# Substitutions in a minibinder against a helix-turn-helix DNA binding domain protein

The target is a helix-turn-helix DNA binding domain protein.

Target sequence: MAEPRTLADVVERVVTLAHHDPDAAPVVSAAHGHKAPHILDGQPNTMIAGVLELGPALERGLSWNVAPASTLLRSLNHRWATPADVARAEWLDRVVEAEQSGATRLDAIRAAGEVPR

Starting binder sequence: SMTKEEIKEKLKEIFKEADLPITDEDVEEVAELFAKLIKSGFSEKSKENFKALFENPDFSDLLDKLGELAGKNNEARVSLLALQVEVFQ

Modelled complex:
């Protein structure tokens, strides 16, 4: 059985996606309050939805489909007991916030600020 | 919205699919936590402020229990997230 990704690994993979496809931007949706949903038409739309391998079921929950990264992580039972993991969760929240406003992947990680180690 | 009985059946399915043991007592306990949150209007409160959700002690108890049961099994963790979405949407 597969073990869950660490928060450090999640951050690293988001950065990798942003550099691989820097000009890609998620689709924003009027049905989601003009935010980019995590899952759209059964497929990952935000970087974190892909990295966490979220399934299509998230699409049925309109509010959950625009939830902050920290909400998704806590509901997946990630624990962030260390200050480093707190910083990682906060950075990921800023990435998601920027993406949900329609930012490109590169602009989203730049808007989130210094990548936590 | 899902009934307590539907939640129990879904829990059994999730743990069977993930090849993880779960006792009838744990199924009942988790379903009670879900039902308590449904009764309290958690679904509507969650739509208003996701960041405040983790201040709700009943939701924190649910997540703690789910984490204990799922352990390091990522398939179970993702399926249990999907259940939370289905219940609280």
């Amino acid at each position: 059985m597969a073990e869950p990704r660490t928060l450090a690994d999640v951050v690293e993979r988001v950065v990798t996606l942003a550099h691989h496809d820097p000009d890609a931007a998620p689709v924003v949706s009027a049905a989601h309050g003009h935010k980019a949903p995590h899952i759209l038409d059964g497929q990952p739309n935000t970087m974190i939805a892909g990295v966490l391998e979220l399934g299509p079921a998230l699409e049925r929950g309109l509010s959950w489909n625009v939830a902050p990264a920290s909400t998704l992580l806590r509901s997946l039972n990630h624990r962030w007991a260390t200050p480093a993991d707190v910083a990682r969760a906060e950075w990921l929240d800023r990435v998601v916030e920027a993406e949900q406003s329609g930012a490109t992947r590169l602009d989203a990680i730049r808007a989130a600020g210094e990548v936590p180690r | 919205s899902m009934t307590k009985e539907e939640i129990k059946e879904k829990l059994k399915e999730i743990f069977k699919e993930a090849d993880l043991p779960i006792t009838d007592e744990d199924v009942e306990e988790v379903a009670e936590l879900f039902a308590k949150l449904i009764k309290s209007g958690f679904s509507e409160k969650s739509k208003e402020n996701f960041k405040a959700l983790f201040e709700n002690p009943d939701f924190s108890d649910l997540l703690d229990k789910l984490g204990e049961l799922a352990g390091k099994n990522n398939e179970a963790r993702v399926s249990l997230l999907a259940l939370q979405v289905e219940v609280f949407q």

All structures and binding outcomes described here come from computation, and none has been measured.

(1) The first design adds p.Leu81Phe and p.Val85Met to the starting binder, our initial incumbent, and predicted binding is much weaker. In the incumbent, both positions lie on helix 6, with Leu81 against target Trp64 and Leu76, and Val85 against target Leu58 and Trp64. The variant cannot be placed reliably on the target, so its contacts are unknown. Enlarging both side chains at once may crowd this hydrophobic patch. The incumbent stays.

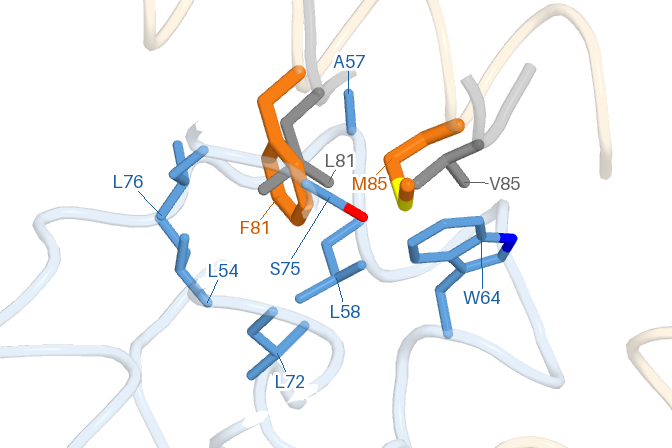
Substitutions p.Leu81Phe and p.Val85Met near target Leu58, Trp64 and Leu76, with old side chains gray, new ones orange and target residues blue. Here and below, any dashes link polar atoms that lie close in one sampled model; the text counts only contacts that most of the models share.

(2) Together, p.Ser46Met and p.Val78Lys are predicted to stabilize the complex. On helix 3, Ser46 has no lasting contact, whereas the longer, nonpolar Met46 reaches target Trp64. On helix 6, Val78 only grazes the target, while Lys78 forms a salt bridge with target Glu53. Both gains make chemical sense, though their contributions cannot be separated. This design becomes the incumbent.

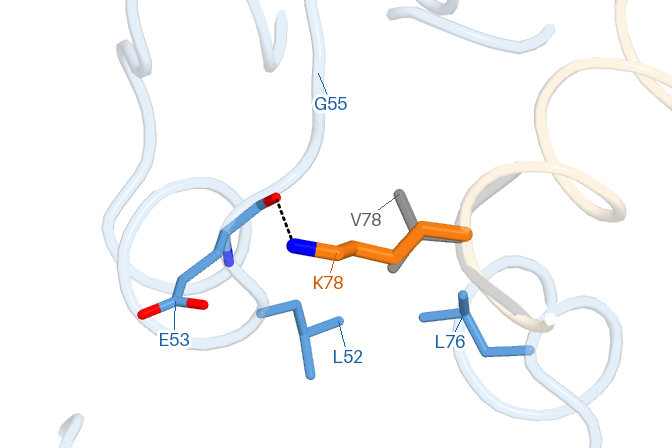
Substitution p.Val78Lys with target Leu52, Glu53, Gly55 and Leu76.

(3) The combination of p.Ser43Ala, p.Asn49Asp and p.Asn74Leu is favored by the calculation. Binder positions 43 and 49 stay clear of the target. Leu74, on helix 6, keeps the asparagine's backbone-to-backbone hydrogen bond with target Ala2 and its contacts with Ala2, Glu3 and Pro4. Binder Arg77 adds a hydrogen bond to the backbone of target Asn77. Leucine may suit the nonpolar proline ring, but such similar contacts do little to explain the gain. All three substitutions carry forward.

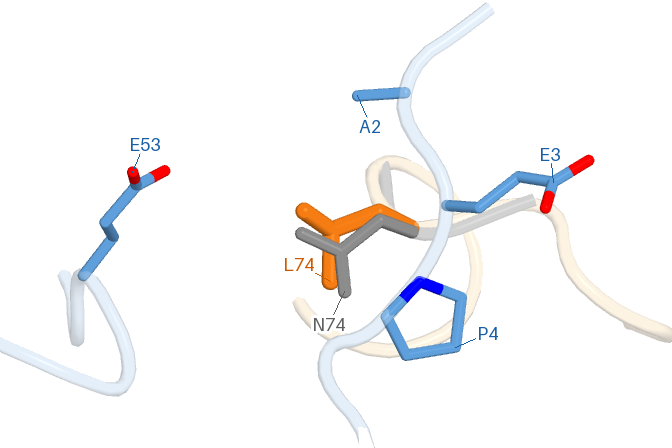
Substitution p.Asn74Leu with target Ala2, Glu3, Pro4 and Glu53.

(4) With p.Phe54Tyr, p.Arg77Leu and p.Leu81Phe, predicted binding is far weaker. Binder Phe81 extends the leucine's reach to target Leu58, Leu72 and Ser75, while Tyr54, on helix 4, gives up target Ser70. On helix 6, Arg77 donates hydrogen bonds to the backbone of target Leu76 and Asn77; leucine's side chain cannot, and it scarcely meets that loop. Losing this anchor plausibly outweighs the added packing. Design 3 remains the incumbent.

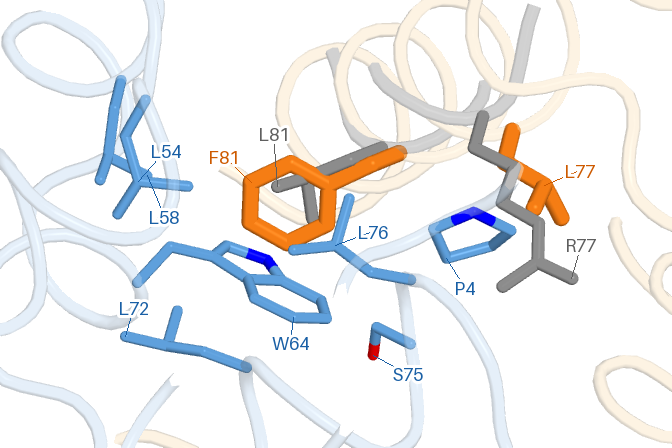
Substitutions p.Leu81Phe and p.Arg77Leu with target Pro4, Leu58, Trp64, Leu72 and Leu76.

(5) The pair p.Leu33Lys and p.Phe54Asp is predicted to destabilize the complex. Binder position 33, on helix 2, is away from the interface with either residue. Asp54 trades the phenylalanine's contacts with target Ser70, Thr71 and Arg74 for a salt bridge to Arg74, and binder Arg77 slips off target Leu76. The cost could come from that trade or from lysine disturbing the binder's own fold. Neither substitution is kept.

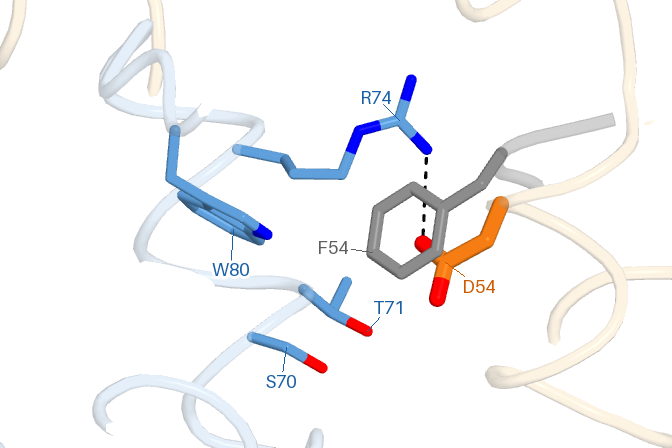
Substitution p.Phe54Asp with target Ser70, Thr71, Arg74 and Trp80.

(6) A design carrying p.Leu63Glu, p.Arg77His, p.Gln84Gly and p.Phe88Leu is strongly disfavored by the calculation. No dependable binding arrangement emerges. In the incumbent, Leu63 on helix 5 rests against target Arg74 and Ser75, Arg77 holds the target loop, Gln84 hydrogen-bonds to target Ser75, and Phe88 covers target Trp64. Changing all of these probably removes too much support, and glycine may also loosen helix 6. The incumbent stands.

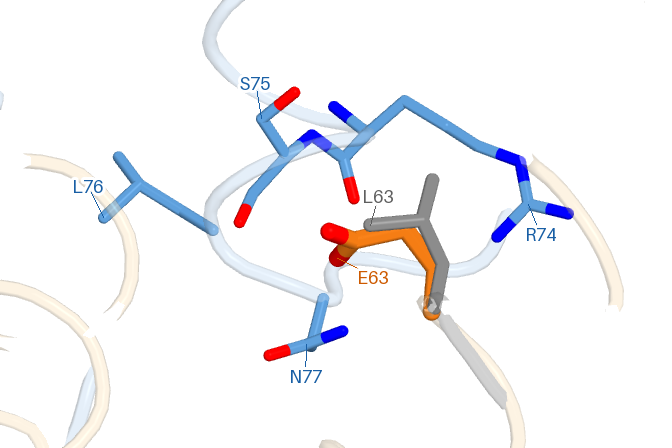
Substitution p.Leu63Glu, superimposed on the incumbent's pose, with target Arg74, Ser75, Leu76 and Asn77.

(7) Introducing p.Leu63Met, p.Gly67Gln, p.Leu74Ile and p.Gln84Phe makes predicted binding much weaker. Binder Gln67 reaches target Asn77, but Met63 loses the leucine's backbone hydrogen bond to that residue. Ile74 still touches target Ala2, without the backbone bond or the contacts with Glu3 and Pro4. Phe84 stays against target Trp64 but cannot replace glutamine's hydrogen bonds to Ser75. The new packing apparently fails to repay these polar losses, and the design is dropped.

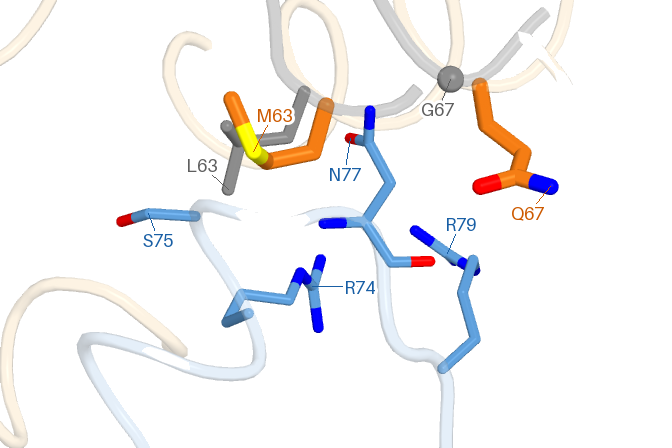
Substitutions p.Leu63Met and p.Gly67Gln with target Arg74, Ser75, Asn77 and Arg79.

(8) The substitutions p.Phe50Leu, p.Ser60Gln and p.Leu63Trp are predicted to destabilize the complex greatly. On helix 4, the smaller Leu50 picks up target Trp64 but loses Pro68 and Thr71. On helix 5, Gln60 makes no lasting contact, and Trp63 meets target Ser75 and His78 while surrendering Arg74 and the hydrogen bond to Asn77. Binder Arg77 also loses its bond to target Leu76, which suggests that the bulky indole disturbs the fit along this loop. Design 3 is retained.

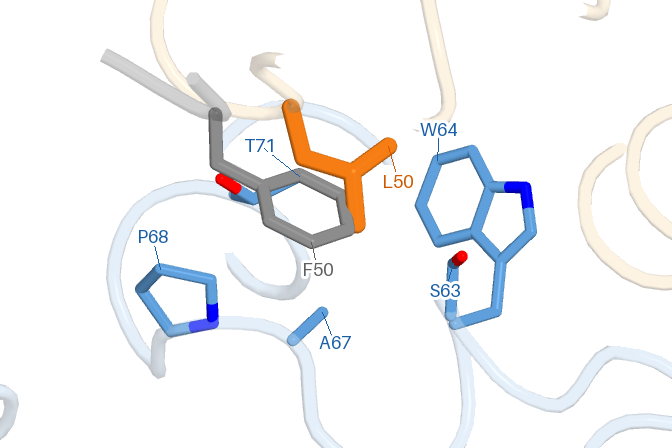
Substitution p.Phe50Leu with target Ser63, Trp64, Ala67, Pro68 and Thr71.

(9) For p.Leu53Arg, p.Phe54Tyr, p.Leu74Phe and p.Val85Tyr, predicted binding is far weaker. Binder Arg53 gains packing against target Trp64 and Thr71, Phe74 preserves the leucine's contacts, and Tyr85 adds target Ala57. Meanwhile Tyr54 loses target Thr71, and binder Arg77 and Gln84 no longer nestle against target Leu76 and Ser75, respectively. The larger side chains may shift helix 6, although the contacts do not readily explain so large a drop. Nothing carries forward.

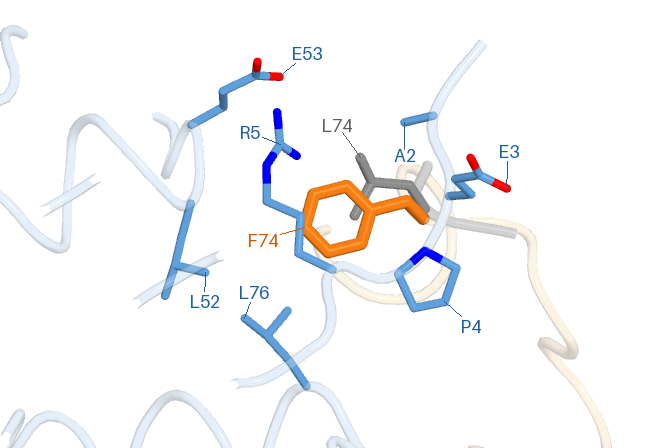
Substitution p.Leu74Phe with target Ala2, Glu3, Pro4, Leu52 and Glu53.

(10) Combining p.Met46Ala, p.Leu63Val, p.Arg77His and p.Ala82Leu is heavily disfavored by the calculation. Binder Ala46 no longer reaches target Trp64, Val63 keeps only target Arg74, and His77 touches target Pro4 without arginine's hydrogen bonds. Leu82, on helix 6, gains a hold on target Ala57 and Leu58, but binder Val85 loses Leu58, and Gln84 and Phe88 lose Trp64. The shorter side chains, perhaps with crowding from Leu82, seem to loosen the interface broadly. The incumbent is unchanged.

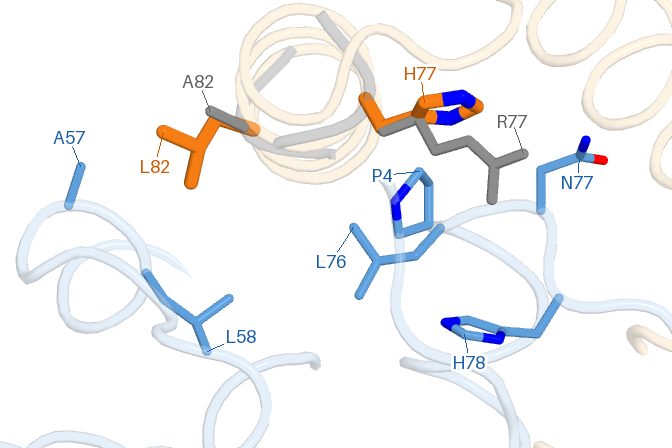
Substitutions p.Arg77His and p.Ala82Leu with target Pro4, Ala57, Leu58, Leu76 and Asn77.

(11) With p.Phe42Leu, p.Phe54Asp, p.Phe59Tyr and p.Leu81Phe, predicted binding is stronger. Binder position 42 remains outside the interface, and Asp54 again pairs with target Arg74. Tyr59, on helix 5, turns a glancing contact with target Ser75 into a hydrogen bond, while binder Gln84 keeps only its bond to that serine's backbone. Phe81 spreads from target Trp64 and Leu76 onto Leu58, Leu72 and Ser75, and binder Phe88 gains a backbone hydrogen bond with Trp64. Both Asp54 and Phe81 appear in earlier, disfavored designs, so their value probably depends on the accompanying residues; here Arg77 and Val85 are intact. This design is the new incumbent.

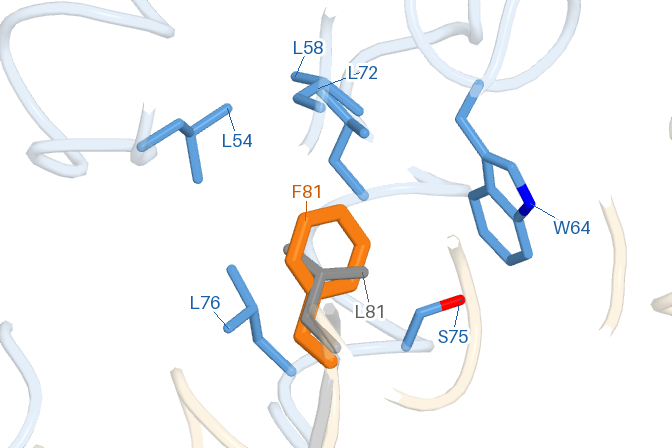
Substitution p.Leu81Phe with target Leu58, Trp64, Leu72, Ser75 and Leu76.

(12) The set p.Leu53Ile, p.Ser60Trp and p.Asn73Met is predicted to destabilize the complex severely. Binder Trp60 lies against target Arg74, but Ile53 loses the leucine's contact with target Trp64, and Met73, in the loop before helix 6, leaves target Met1. Binder Phe88 also stops covering Trp64, and binder Asp64 loses its salt bridge to target Arg79. Uncovering the target's tryptophan may be part of the cost. Design 11 stays.

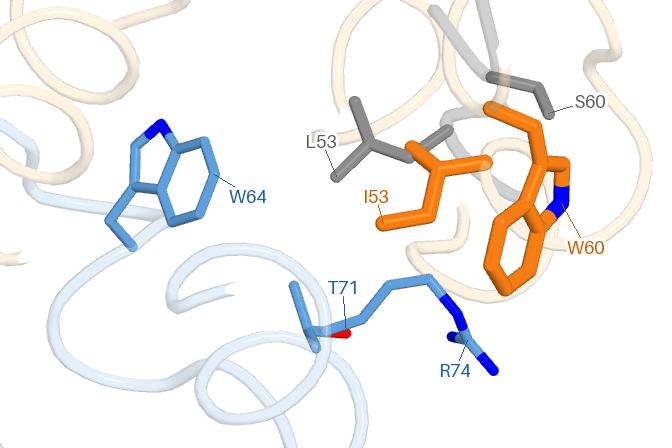
Substitutions p.Leu53Ile and p.Ser60Trp with target Trp64, Thr71 and Arg74.

(13) A design with p.Gly67Asp, p.Lys78Ile, p.Ala82Phe and p.Gln84Tyr is strongly disfavored by the calculation, which finds no trustworthy placement for it. Isoleucine cannot reproduce binder Lys78's salt bridge to target Glu53, and the glutamine that bonds to target Ser75 is gone. Binder Gly67 and Ala82 sit just within reach of target Asn77 and Ala57, so larger residues might crowd them. These are inferences from the incumbent, which is retained.

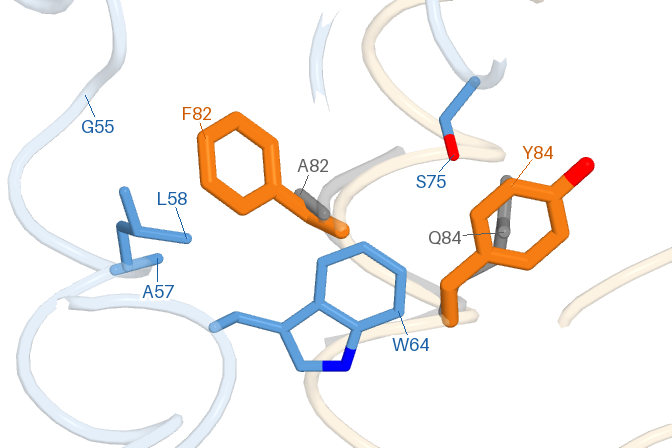
Substitutions p.Gln84Tyr and p.Ala82Phe with target Ala57, Leu58, Trp64 and Ser75.

(14) After p.Phe50Leu, p.Gly67Ala and p.Lys72Pro, predicted binding is much weaker. Where binder Phe50 spans target Ser63, Val66, Ala67 and Pro68, leucine holds only Ala67. Binder Ala67 makes no lasting contact. Pro72, in the binder's loop, meets target Pro4 instead of Glu3, and nearby Leu74 loses both. Binder Asp54 gains hydrogen bonds, but these apparently cannot offset a smaller side chain at 50 and a stiffer loop. The design is set aside.

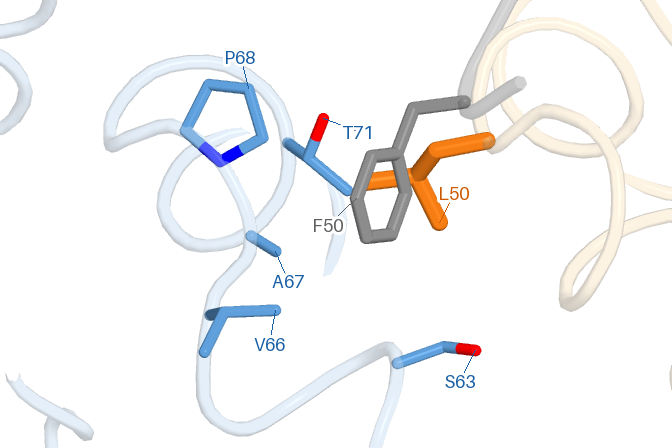
Substitution p.Phe50Leu with target Ser63, Val66, Ala67, Pro68 and Thr71.

(15) Together, p.Asp54Lys, p.Tyr59Gln and p.Lys78Glu are predicted to destabilize the complex substantially. Binder Lys54 abandons target Arg74 for a hydrogen bond to Ser70 and a salt bridge to Asp93. Gln59 loses the tyrosine's bond to target Ser75, and Glu78 disengages from target Glu53, as expected for like charges. Backbone hydrogen bonds at binder Leu63 and Phe88 vanish too. The new pairings appear to be poor compensation, and the incumbent holds.

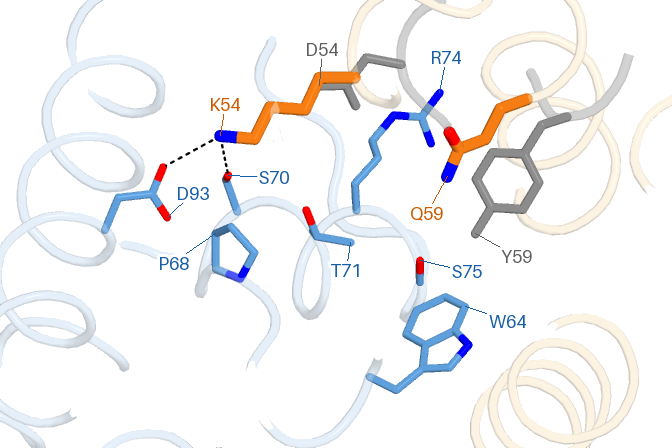
Substitutions p.Asp54Lys and p.Tyr59Gln with target Ser70, Arg74, Ser75 and Asp93.

(16) With p.Ser60Asn, p.Asp64Ser, p.Arg77Ala and p.Lys78Tyr, predicted binding is far weaker. Binder Asn60, like the serine, merely brushes target Arg74. Ser64 loses the salt bridge to target Arg79, and Ala77 gives up the bonds to the target loop's backbone. Tyr78 finds target Leu52 and Leu76, hydrogen-bonding to the backbone of Leu52, but forfeits Glu53. Removing these charged anchors together probably accounts for the loss. No substitution is kept.

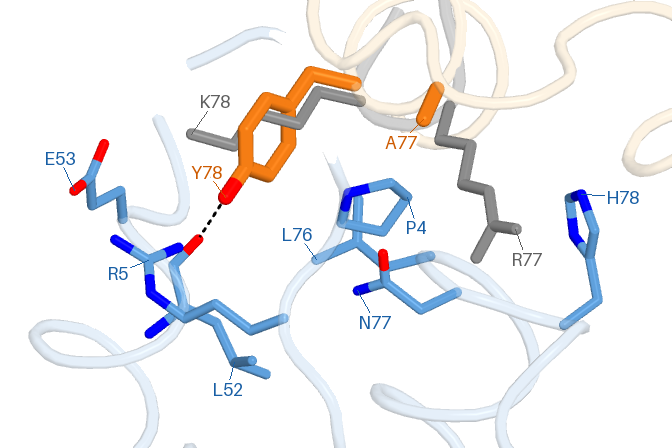
Substitutions p.Lys78Tyr and p.Arg77Ala with target Pro4, Leu52, Glu53, Leu76 and Asn77.

(17) The combination p.Asp54Asn, p.Lys72Leu, p.Leu74Val and p.Arg77Leu is sharply disfavored by the calculation. Neutral Asn54 cannot maintain the binder's salt bridge to target Arg74, and Leu72 drifts from target Glu3. Val74 loses the backbone bond to target Ala2, as isoleucine does in design 7, hinting that beta-branched residues fit poorly here. Leu77 touches target Asn77 but makes no hydrogen bonds. Design 11 remains the incumbent.

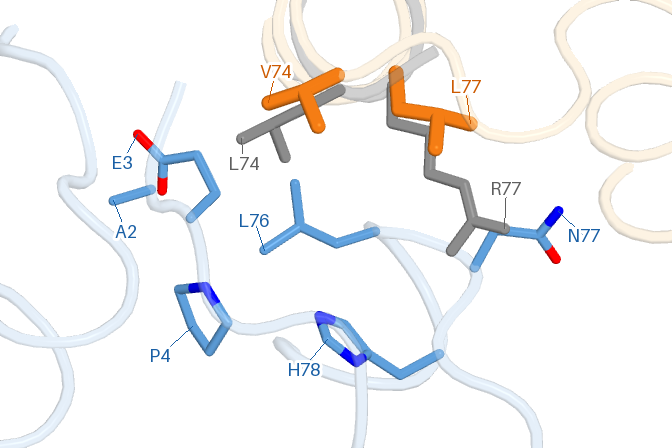
Substitutions p.Arg77Leu and p.Leu74Val with target Ala2, Glu3, Pro4, Leu76 and Asn77.

(18) Adding p.Met46Leu, p.Ser60Asp, p.Lys72Asp and p.Leu74Tyr makes predicted binding weaker. Binder Leu46 preserves the contact with target Trp64, and Asp60 gains a salt bridge to target Arg74. Asp72, however, loses target Glu3, possibly through charge repulsion. Tyr74 hydrogen-bonds to the backbone of target Leu52 but releases Ala2, and binder Asn73 loses target Met1. A looser grip on the target's N-terminus seems to outweigh the gains, and the incumbent stays.

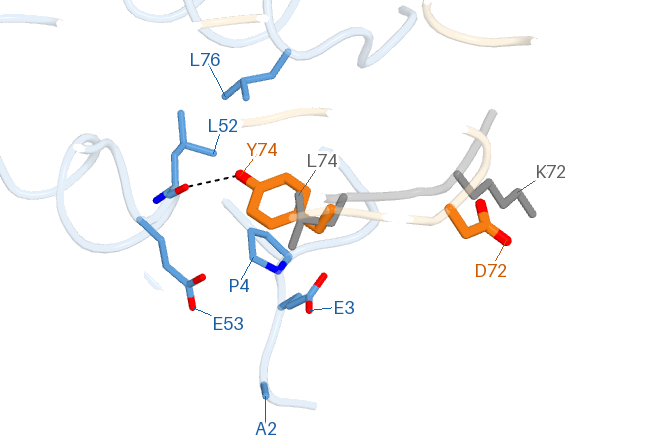
Substitutions p.Leu74Tyr and p.Lys72Asp with target Ala2, Glu3, Pro4 and Leu52.

(19) The pair p.Tyr59Gln and p.Asn73Met is predicted to destabilize the complex greatly. The calculation settles on no credible arrangement, so new contacts cannot be read. In the incumbent, Tyr59 bonds to target Ser75 and Asn73 touches target Met1. These replacements lose those contacts in designs 15 and 12, respectively, and may do so again, though neither is tested alone. The incumbent is kept.

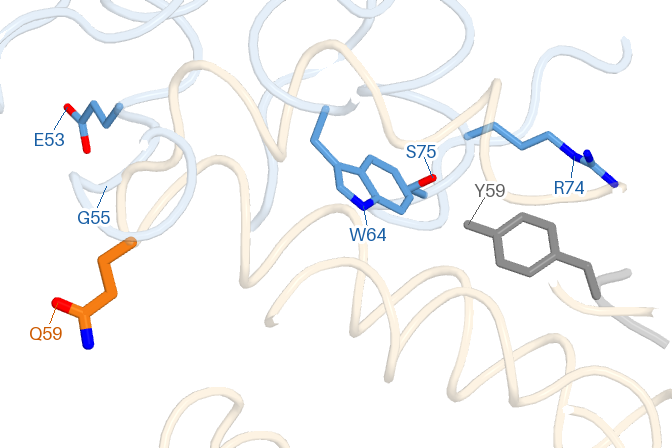
Substitution p.Tyr59Gln, superimposed on the incumbent's pose, with target Trp64, Arg74 and Ser75.

Design 11 is the best overall, with a confidently modelled interface and much stronger predicted binding than the starting binder. It carries p.Phe42Leu, p.Ser43Ala, p.Ser46Met, p.Asn49Asp, p.Phe54Asp, p.Phe59Tyr, p.Asn74Leu, p.Val78Lys and p.Leu81Phe.

Final binder sequence: SMTKEEIKEKLKEIFKEADLPITDEDVEEVAELFAKLIKSGLAEKMKEDFKALDENPDYSDLLDKLGELAGKNLEARKSLFALQVEVFQ

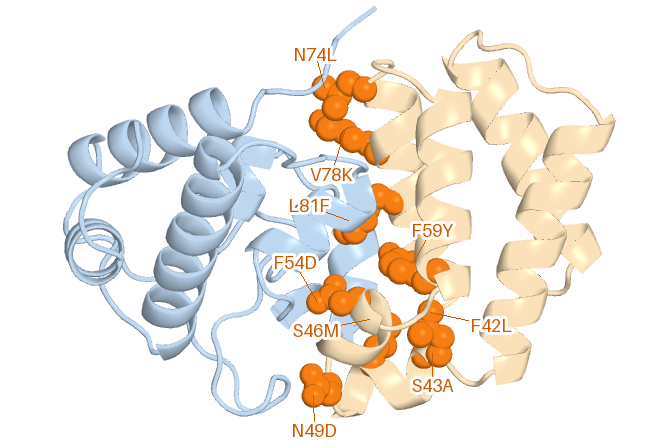
The whole final complex, with the target pale blue, the binder pale orange and side chains that differ from the start as orange spheres.

Because every design changes several residues, conclusions about single positions are inferences. The predictions favor nonpolar cover for the target's hydrophobic surface: binder Phe81 among target Leu58, Trp64, Leu72 and Leu76, a compact Val85 beside it, and Met46, Leu53 and Phe88 around target Trp64. A broad ring at binder position 50 suits target Ser63, Val66, Ala67 and Pro68.

Around this core, the predictions favor matched polar partners. Binder Arg77 bonds to the backbone of target Leu76 and Asn77, and binder Tyr59 and Gln84 bond to target Ser75. Binder Lys78 pairs with target Glu53, Asp64 with target Arg79, and Asp54, in the right company, with target Arg74. Binder Leu63 holds target Arg74 and Asn77, while Lys72, Asn73 and Leu74 hold the target's N-terminus.

The predictions disfavor designs that replace binder Arg77, Lys78, Leu63 or Gln84, shrink Phe50, enlarge positions 82 or 85, put a beta-branched residue at 74, or set acidic side chains against target Glu3 or Glu53. Extra packing tends to be favored only when the main polar anchors survive.